Editing a minibinder against a DUF4878 domain-containing protein

The target is a DUF4878 domain-containing protein from Bacillales.

Target sequence: MNKSCVLLLLFLTIFLTGCSEDDNKAWEPYSPLNTSSLMKQYALEDNYAQFQSLVQEGYDEDSINEMYETVRSTATSSAEINSFTLVTFDNGKTLLVHLMPVTSEKGEVLIQDVIEIPIEMASYIKEELNKKYEK

Starting binder sequence: MIIMESDNDVFKIPIKVYQSKKHTVYQAIVQRKDGTEFAIIVSIPKGDETDEEKFEKAIEEIKEVIESNHNVKIKRVIRLN

This is the structural model for those sequences.
């Protein structure tokens, strides 16, 4: 358990308790939900430097700026966020795995639904990703 | 983060202090009738409102996001900064 800055949400009283950035996994980009939330916030707040910190190393500035502008032109103050993984098997079938938005009490990322998706939809996504990463 | 299944208010969550000059940010966990959950993140511009007034505004925005899914339940709402 890392010592952290704790913000207490109370109706009438705000309590600062030795705030620190020692750690705090709840707001750091350690989950799809947190990263997506930070992506939205940094774009809404015009914070390119922090937005860039969310992007994997090795991307050139034009690519990062294109991501940034895409989010800035799309994002509004409110967002619905779902976490998914796509699992494609060697028989060509693809599952959309709907994950819980937050971890369990034990820190587990659990599954809440599994849906087989049409191969056309899976192929579209795969092809779009391949276009981006071709050399 | 959290209030689990509260009809009332948010009580206690250990949240890292997050400095933002522009917004107070809230996260809601929402559950559909079939039990699946998703998150809604809303950003309320900073201004002269009290914390309670901002929270009420956040609840209204969360309700607007789920308007088309009127069979959902808000399980918890927390402030992220």
């Amino acid at each position: 358990m890392n010592k952290s800055c704790v913000l207490l949400l109370l109706f009438l009283t705000i309590f600062l308790t030795g705030c620190s950035e020692d750690d705090n996994k709840a707001w750091e980009p350690y989950s799809p939900l947190n990263t997506s939330s930070l992506m939205k916030q940094y774009a809404l707040e015009d914070n390119y430097a922090q937005f860039q910190s969310l992007v994997q190393e090795g991307y050139d500035e034009d690519s990062i700026n294109e991501m940034y502008e895409t989010v800035r032109s799309t994002a509004t103050s409110s967002a619905e966020i779902n976490s998914f993984t796509l699992v494609t098997f060697d028989n060509g079938k693809t599952l959309l795995v709907h994950l819980m938005p937050v971890t369990s009490e034990k820190g587990e990322v659990l599954i809440q639904d599994v849906i087989e998706i049409p191969i056309e939809m899976a192929s579209y996504i795969k092809e779009e990703l391949n276009k981006k990463y071709e050399k | 983060m959290i209030i689990m299944e509260s009809d009332n208010d948010v009580f206690k969550i250990p949240i890292k202090v997050y400095q933002s000059k522009k917004h107070t940010v809230y996260q809601a966990i929402v559950q559909r009738k079939d039990g699946t959950e998703f998150a809604i993140i809303v950003s309320i511009p900073k201004g002269d409102e009290t914390d309670e007034e901002k929270f009420e505004k956040a609840i209204e925005e969360i309700k607007e996001v789920i308007e088309s899914n009127h069979n959902v339940k808000i399980k918890r709402v927390i402030r992220l900064n």

All structures and binding outcomes here are computed predictions of the interface, and none has been checked by experiment.

1. The first candidate changes lysine 21 to proline in a binder loop. The starting design, which is the first parent sequence, has no reliable placement on the target, so Lys21 has no assignable contacts. Predicted binding is essentially unchanged. The candidate also lacks a reliable placement, and the edit is not kept.

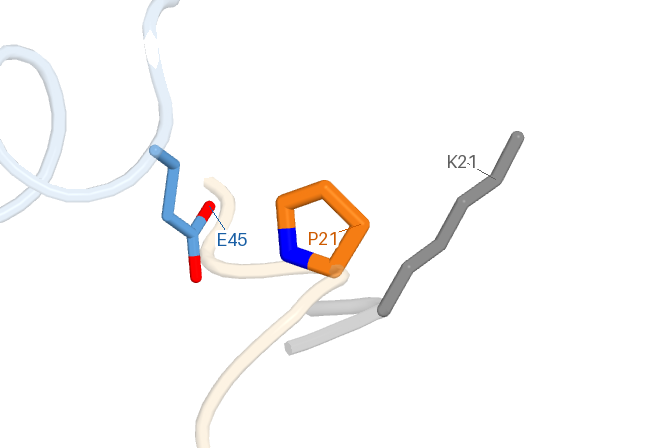
Lysine 21 to proline is shown near target Glu45, with the old side chain gray, the new one orange and target residues blue. Throughout, dashed lines are the polar contacts of just the one model drawn; a bond that most other predictions lack is treated as absent in the text.

2. Phenylalanine 11 to alanine in the binder's second strand is paired with serine 43 to alanine in its fifth, neither having an established target partner. The pair is predicted to impair binding. The binder remains unplaced, so contacts cannot explain the loss, and the parent sequence stays.

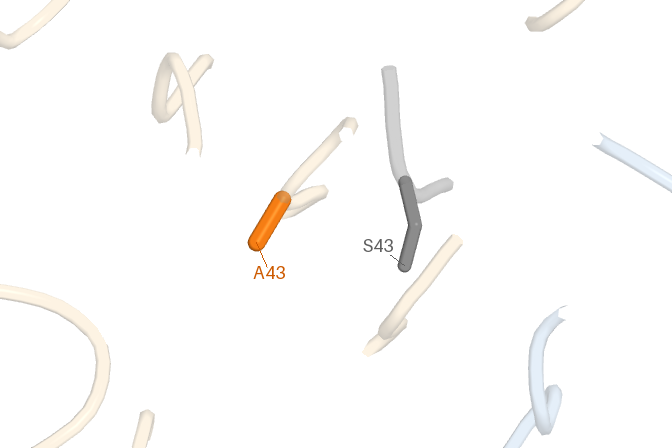
Serine 43 to alanine is shown with the binders superimposed and no target residue near enough to draw.

3. Three strand residues with undefined contacts change together: isoleucine 13 to asparagine, histidine 23 to arginine and arginine 32 to asparagine. Binding is expected to suffer, and the edits are dropped. No dependable interface appears, and the three effects cannot be separated.

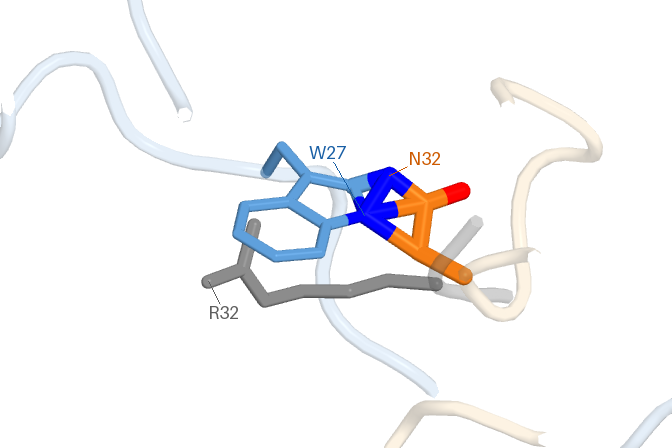
Arginine 32 to asparagine is overlaid near target Trp27.

4. The third strand, whose partners are unresolved, receives lysine 16 to glutamine and tyrosine 18 to serine. These edits are predicted to impair binding and are discarded. Losing an aromatic surface may matter, but the candidate offers no trustworthy contacts to support that idea.

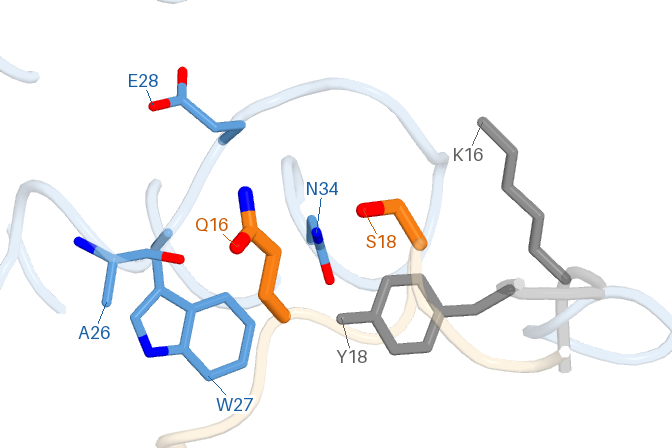
Tyrosine 18 to serine and lysine 16 to glutamine are overlaid near target Ala26, Trp27, Glu28 and Asn34.

5. This candidate combines lysine 12 to tryptophan, serine 20 to lysine and alanine 39 to valine, at strand positions without assignable contacts. The prediction is impaired binding, so the parent sequence stands. Each side chain grows, but the placement is too uncertain to show whether crowding is responsible.

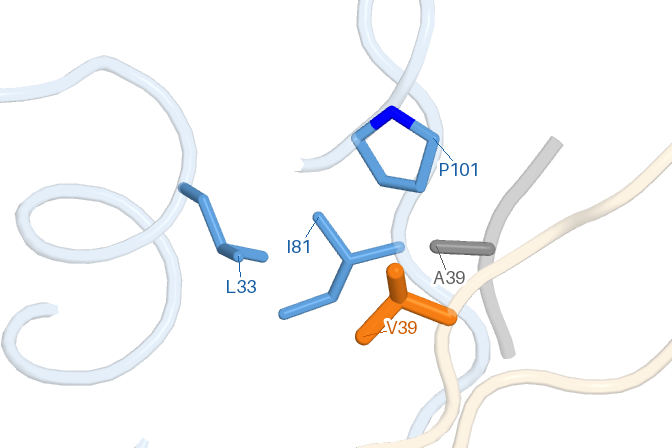
Alanine 39 to valine appears with target Leu33, Ile81 and Pro101.

6. Phenylalanine 38 to arginine puts a positive charge in place of a fifth-strand ring with no defined partner. The edit leaves predicted binding about level. The binder still finds no settled position, and Phe38 is retained.

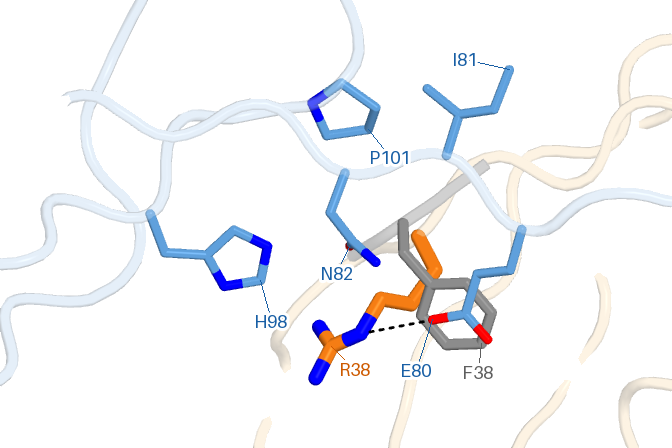
Phenylalanine 38 to arginine appears with target Glu80, Ile81, Asn82, His98 and Pro101.

7. Isoleucine 13 to leucine and histidine 23 to asparagine alter the second and fourth strands, where contacts remain unknown. Together they are predicted to impair binding, and neither is kept. Without a credible complex, the cause stays open.

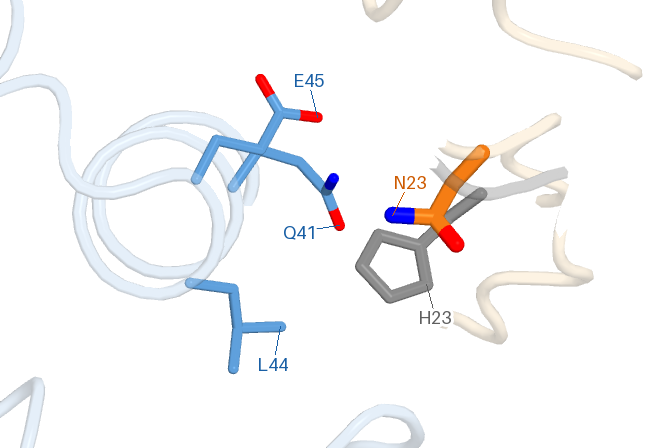
Histidine 23 to asparagine appears with target Gln41, Leu44 and Glu45.

8. Glutamate 37 to leucine in the fifth strand accompanies asparagine 81 to leucine at the binder's C terminus. Neither old residue has a defined partner. The edits are predicted to improve binding greatly, and this candidate becomes the parent sequence. The binder now has a definite placement: Leu37 rests against target Met100 and Pro101 and makes a backbone hydrogen bond with target Gln112, while binder Leu81 has no lasting contact. Leucine probably suits this nonpolar patch better than a charged glutamate, although the edits are not tested separately.

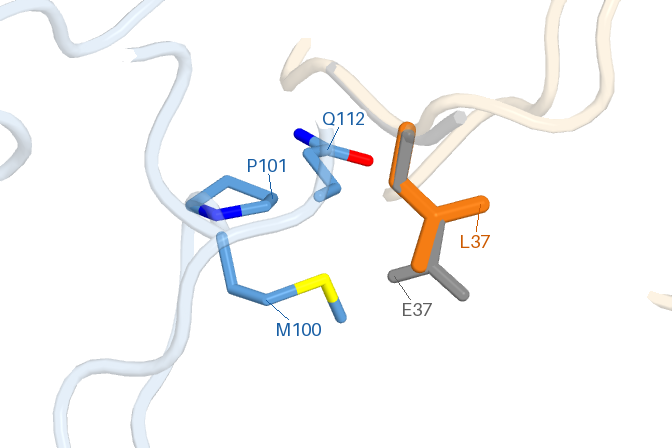
Glutamate 37 to leucine appears with target Met100, Pro101 and Gln112.

9. Phenylalanine 38 to tyrosine adds a hydroxyl to a ring lying against target Glu80. The edit is predicted to impair binding and is dropped. Tyr38 keeps that contact, but binder Thr36 leaves target His98, and binder Ser43 stops packing against target Ser77. Binder Glu61 moves its hydrogen bond from target Ser78 to Ser77, and binder Asn69 gains one to target Glu80. The hydroxyl may disturb how the strand sits.

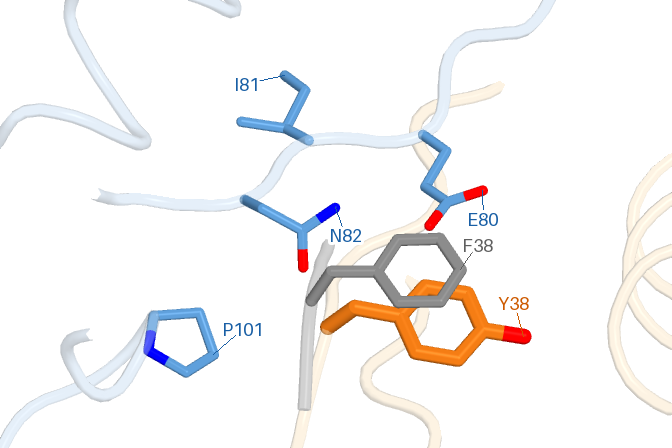
Phenylalanine 38 to tyrosine is overlaid near target Glu80, Ile81, Asn82 and Pro101.

10. The next edits are serine 20 to asparagine and, in the binder's helix, valine 65 to histidine. Ser20 hydrogen-bonds to target Gln41 and Glu45, while Val65 grazes target Glu80. Predicted binding hardly moves, and the parent sequence stays. The binder shifts: Asn20 lies against target Trp27 and Gln41 without serine's hydrogen bonds, and binder His65 and His70 bond to target Glu80. Gains and losses plausibly cancel.

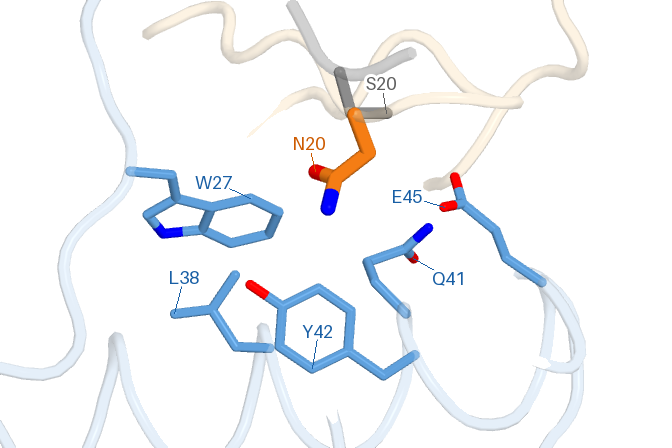
Serine 20 to asparagine is overlaid near target Trp27, Gln41 and Glu45.

11. Leucine 37 to methionine replaces the side chain covering target Met100 and Pro101. Binding is predicted to hold steady, and Leu37 remains. Methionine preserves both contacts and the backbone bond with target Gln112, suggesting that the patch accepts either nonpolar shape.

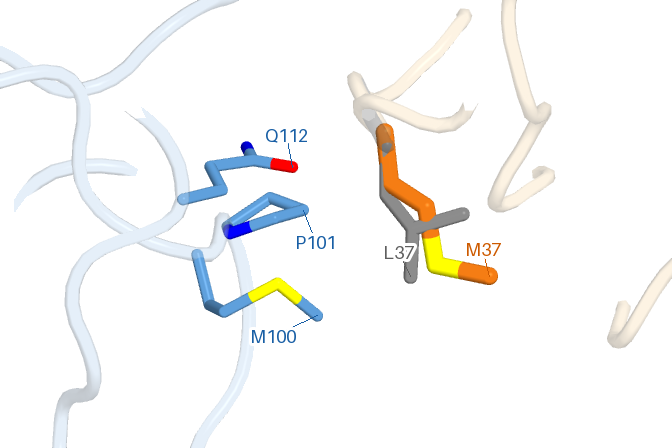
Leucine 37 to methionine is overlaid near target Met100, Pro101 and Gln112.

12. Glutamate 61 to lysine reverses the charge of a helix residue that hydrogen-bonds to target Ser78. No appreciable change in binding is predicted, and the edit is not adopted. Lys61 finds no stable partner, so the lost bond probably contributes little.

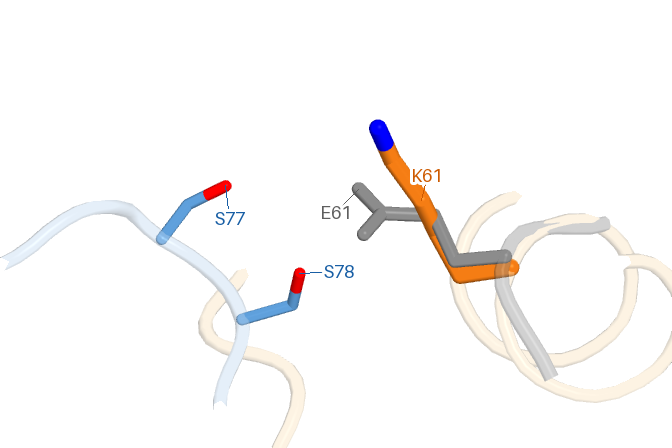
Glutamate 61 to lysine appears with target Ser77 and Ser78.

13. This candidate carries phenylalanine 38 to tyrosine, glutamate 61 to tyrosine and asparagine 69 to lysine. In the parent sequence, Phe38 meets target Glu80, Glu61 bonds to target Ser78, and Asn69 has no persistent contact. The combination is predicted to impair binding severely and is discarded. The binder loses its reliable placement. Tyr38 is unfavorable alone in candidate 9, and the helix edits may add to that cost.

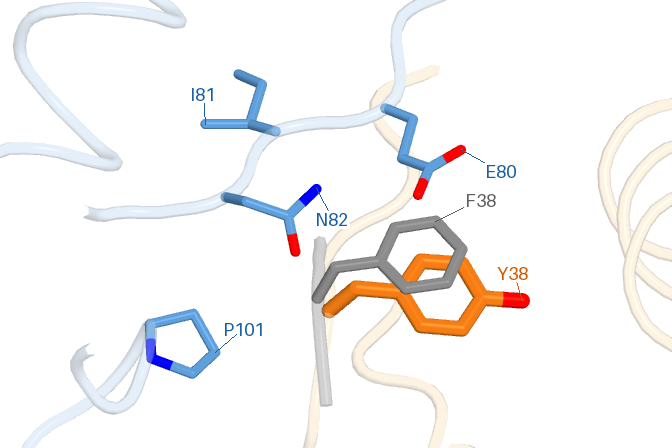
Phenylalanine 38 to tyrosine appears with target Glu80, Ile81, Asn82 and Pro101.

14. Lysine 21 to arginine keeps the positive charge on a loop residue that only brushes target Glu45. A large improvement in binding is predicted, making this the parent sequence. Arg21 itself merely skims target Glu45 and Asn47. Binder Ile41 now meets target Ser37, and binder Glu61 and Asn69 bond to target Ser77 and Glu80, respectively, while binder Ile29 and Thr36 lose some packing. Similar rearrangements bring no benefit in candidates 9 and 10, so the contacts do not explain the gain.

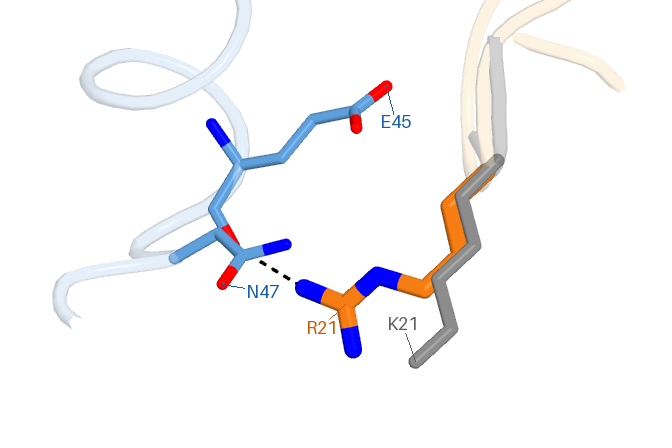
Lysine 21 to arginine appears with target Glu45 and Asn47.

15. Tyrosine 18 to alanine removes a ring resting on target Trp27, and glutamate 61 to valine removes a side chain bonded to target Ser77. Predicted binding falls sharply, and both edits are dropped. No dependable complex remains. Because position 61 tolerates lysine in candidate 12, lost aromatic packing is the likelier cause, though valine is also a poor helix former.

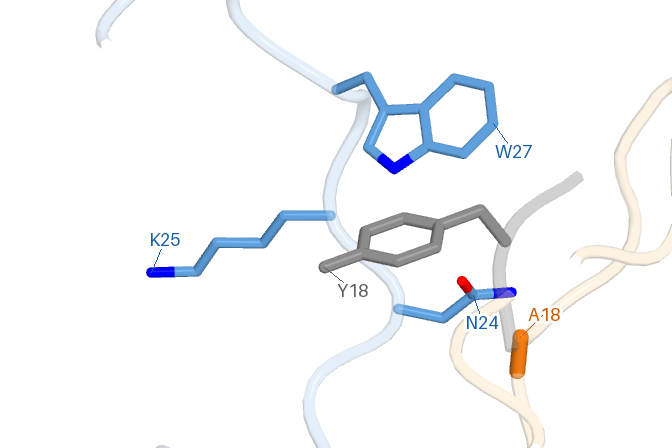
Tyrosine 18 to alanine is overlaid near target Asn24, Lys25 and Trp27.

16. Arginine 21 to proline, isoleucine 41 to aspartate and leucine 81 to asparagine come together. Arg21 lightly touches target Glu45 and Asn47, and binder Leu81 has no regular partner. Ile41, in the fifth strand, lies against target Ser37 and Ile81 and pairs its backbone with target Ala79. The edits are predicted to improve binding, and all enter the parent sequence. Asp41 keeps isoleucine's contacts, adding a hydrogen bond to target Ser37 and a salt bridge and backbone bond with target Lys40. Pro21 only grazes target Glu45, and binder Asn81 stays unengaged. Binder Gln19, Ser20 and Gln27 gain contacts with target Asn24, Trp27 and Leu33, respectively. Charge pairing is a plausible reason for the gain, but no candidate isolates it.

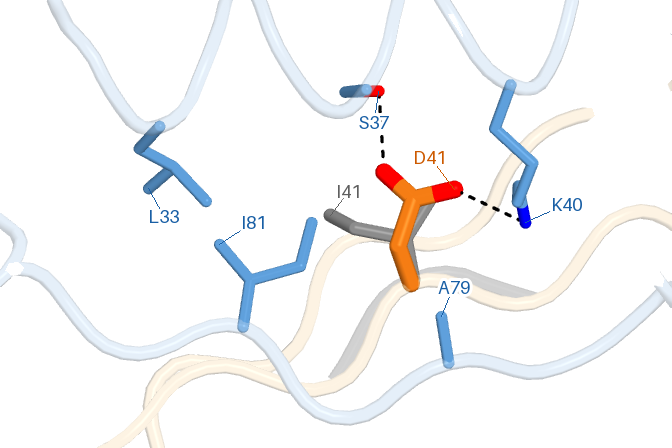
Isoleucine 41 to aspartate appears with target Leu33, Ser37, Lys40, Ala79 and Ile81.

17. Serine 20 to lysine is combined with glutamine 27 to valine and phenylalanine 38 to tyrosine. Ser20 touches target Trp27 and bonds to target Gln41 and Glu45; binder Gln27 touches target Leu33 and bonds to target Asn34; Phe38 meets target Glu80. These edits are predicted to impair binding greatly, and the parent sequence stands. The binder can no longer be placed with confidence. Lysine may crowd serine's site, and valine's side chain cannot hydrogen-bond, but neither effect can be separated from that of Tyr38.

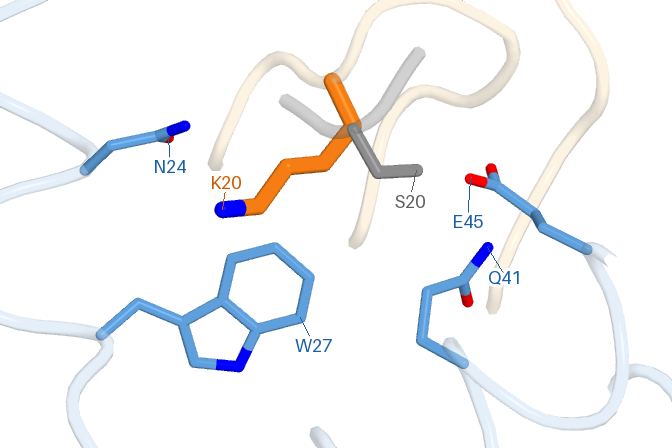
Serine 20 to lysine is overlaid near target Asn24, Trp27, Gln41 and Glu45.

The best design is candidate 16, which has a confidently modelled interface and far better predicted binding than the start. Its net edits are lysine 21 to proline, glutamate 37 to leucine and isoleucine 41 to aspartate.

Final binder sequence: MIIMESDNDVFKIPIKVYQSPKHTVYQAIVQRKDGTLFAIDVSIPKGDETDEEKFEKAIEEIKEVIESNHNVKIKRVIRLN

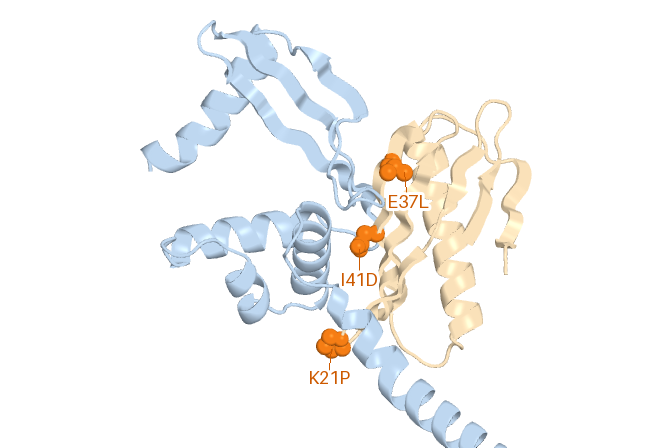
The final complex shows the target in pale blue and the binder in pale orange, with side chains that differ from the start as orange spheres.

The predictions favor a binder strand that pairs with the target's backbone, here through Ala39, Asp41 and Ser43 opposite target Ile81, Ala79 and Ser77. Along it, they favor leucine or methionine at position 37 against target Met100 and Pro101, and phenylalanine at 38 against target Glu80. Aspartate at 41 appears to suit target Ser37 and Lys40, although its support comes from a combined edit.

Beside that strand, the favored model covers target Trp27 with aromatic Tyr18 and nonpolar Val25. Polar binder residues supply hydrogen bonds: Ser20 and His23 to target Gln41 and Glu45, Gln27 to target Asn34, and Asn69 and His70 to target Glu80. At binder position 21, arginine is predicted to do much better than lysine for unclear reasons, yet the best design carries proline.

Among binder edits, the predictions argue most directly against tyrosine at 38. They also disfavor combinations that remove the ring at 18, put lysine at 20 or replace polar Gln27 with valine, though the individual costs remain unresolved.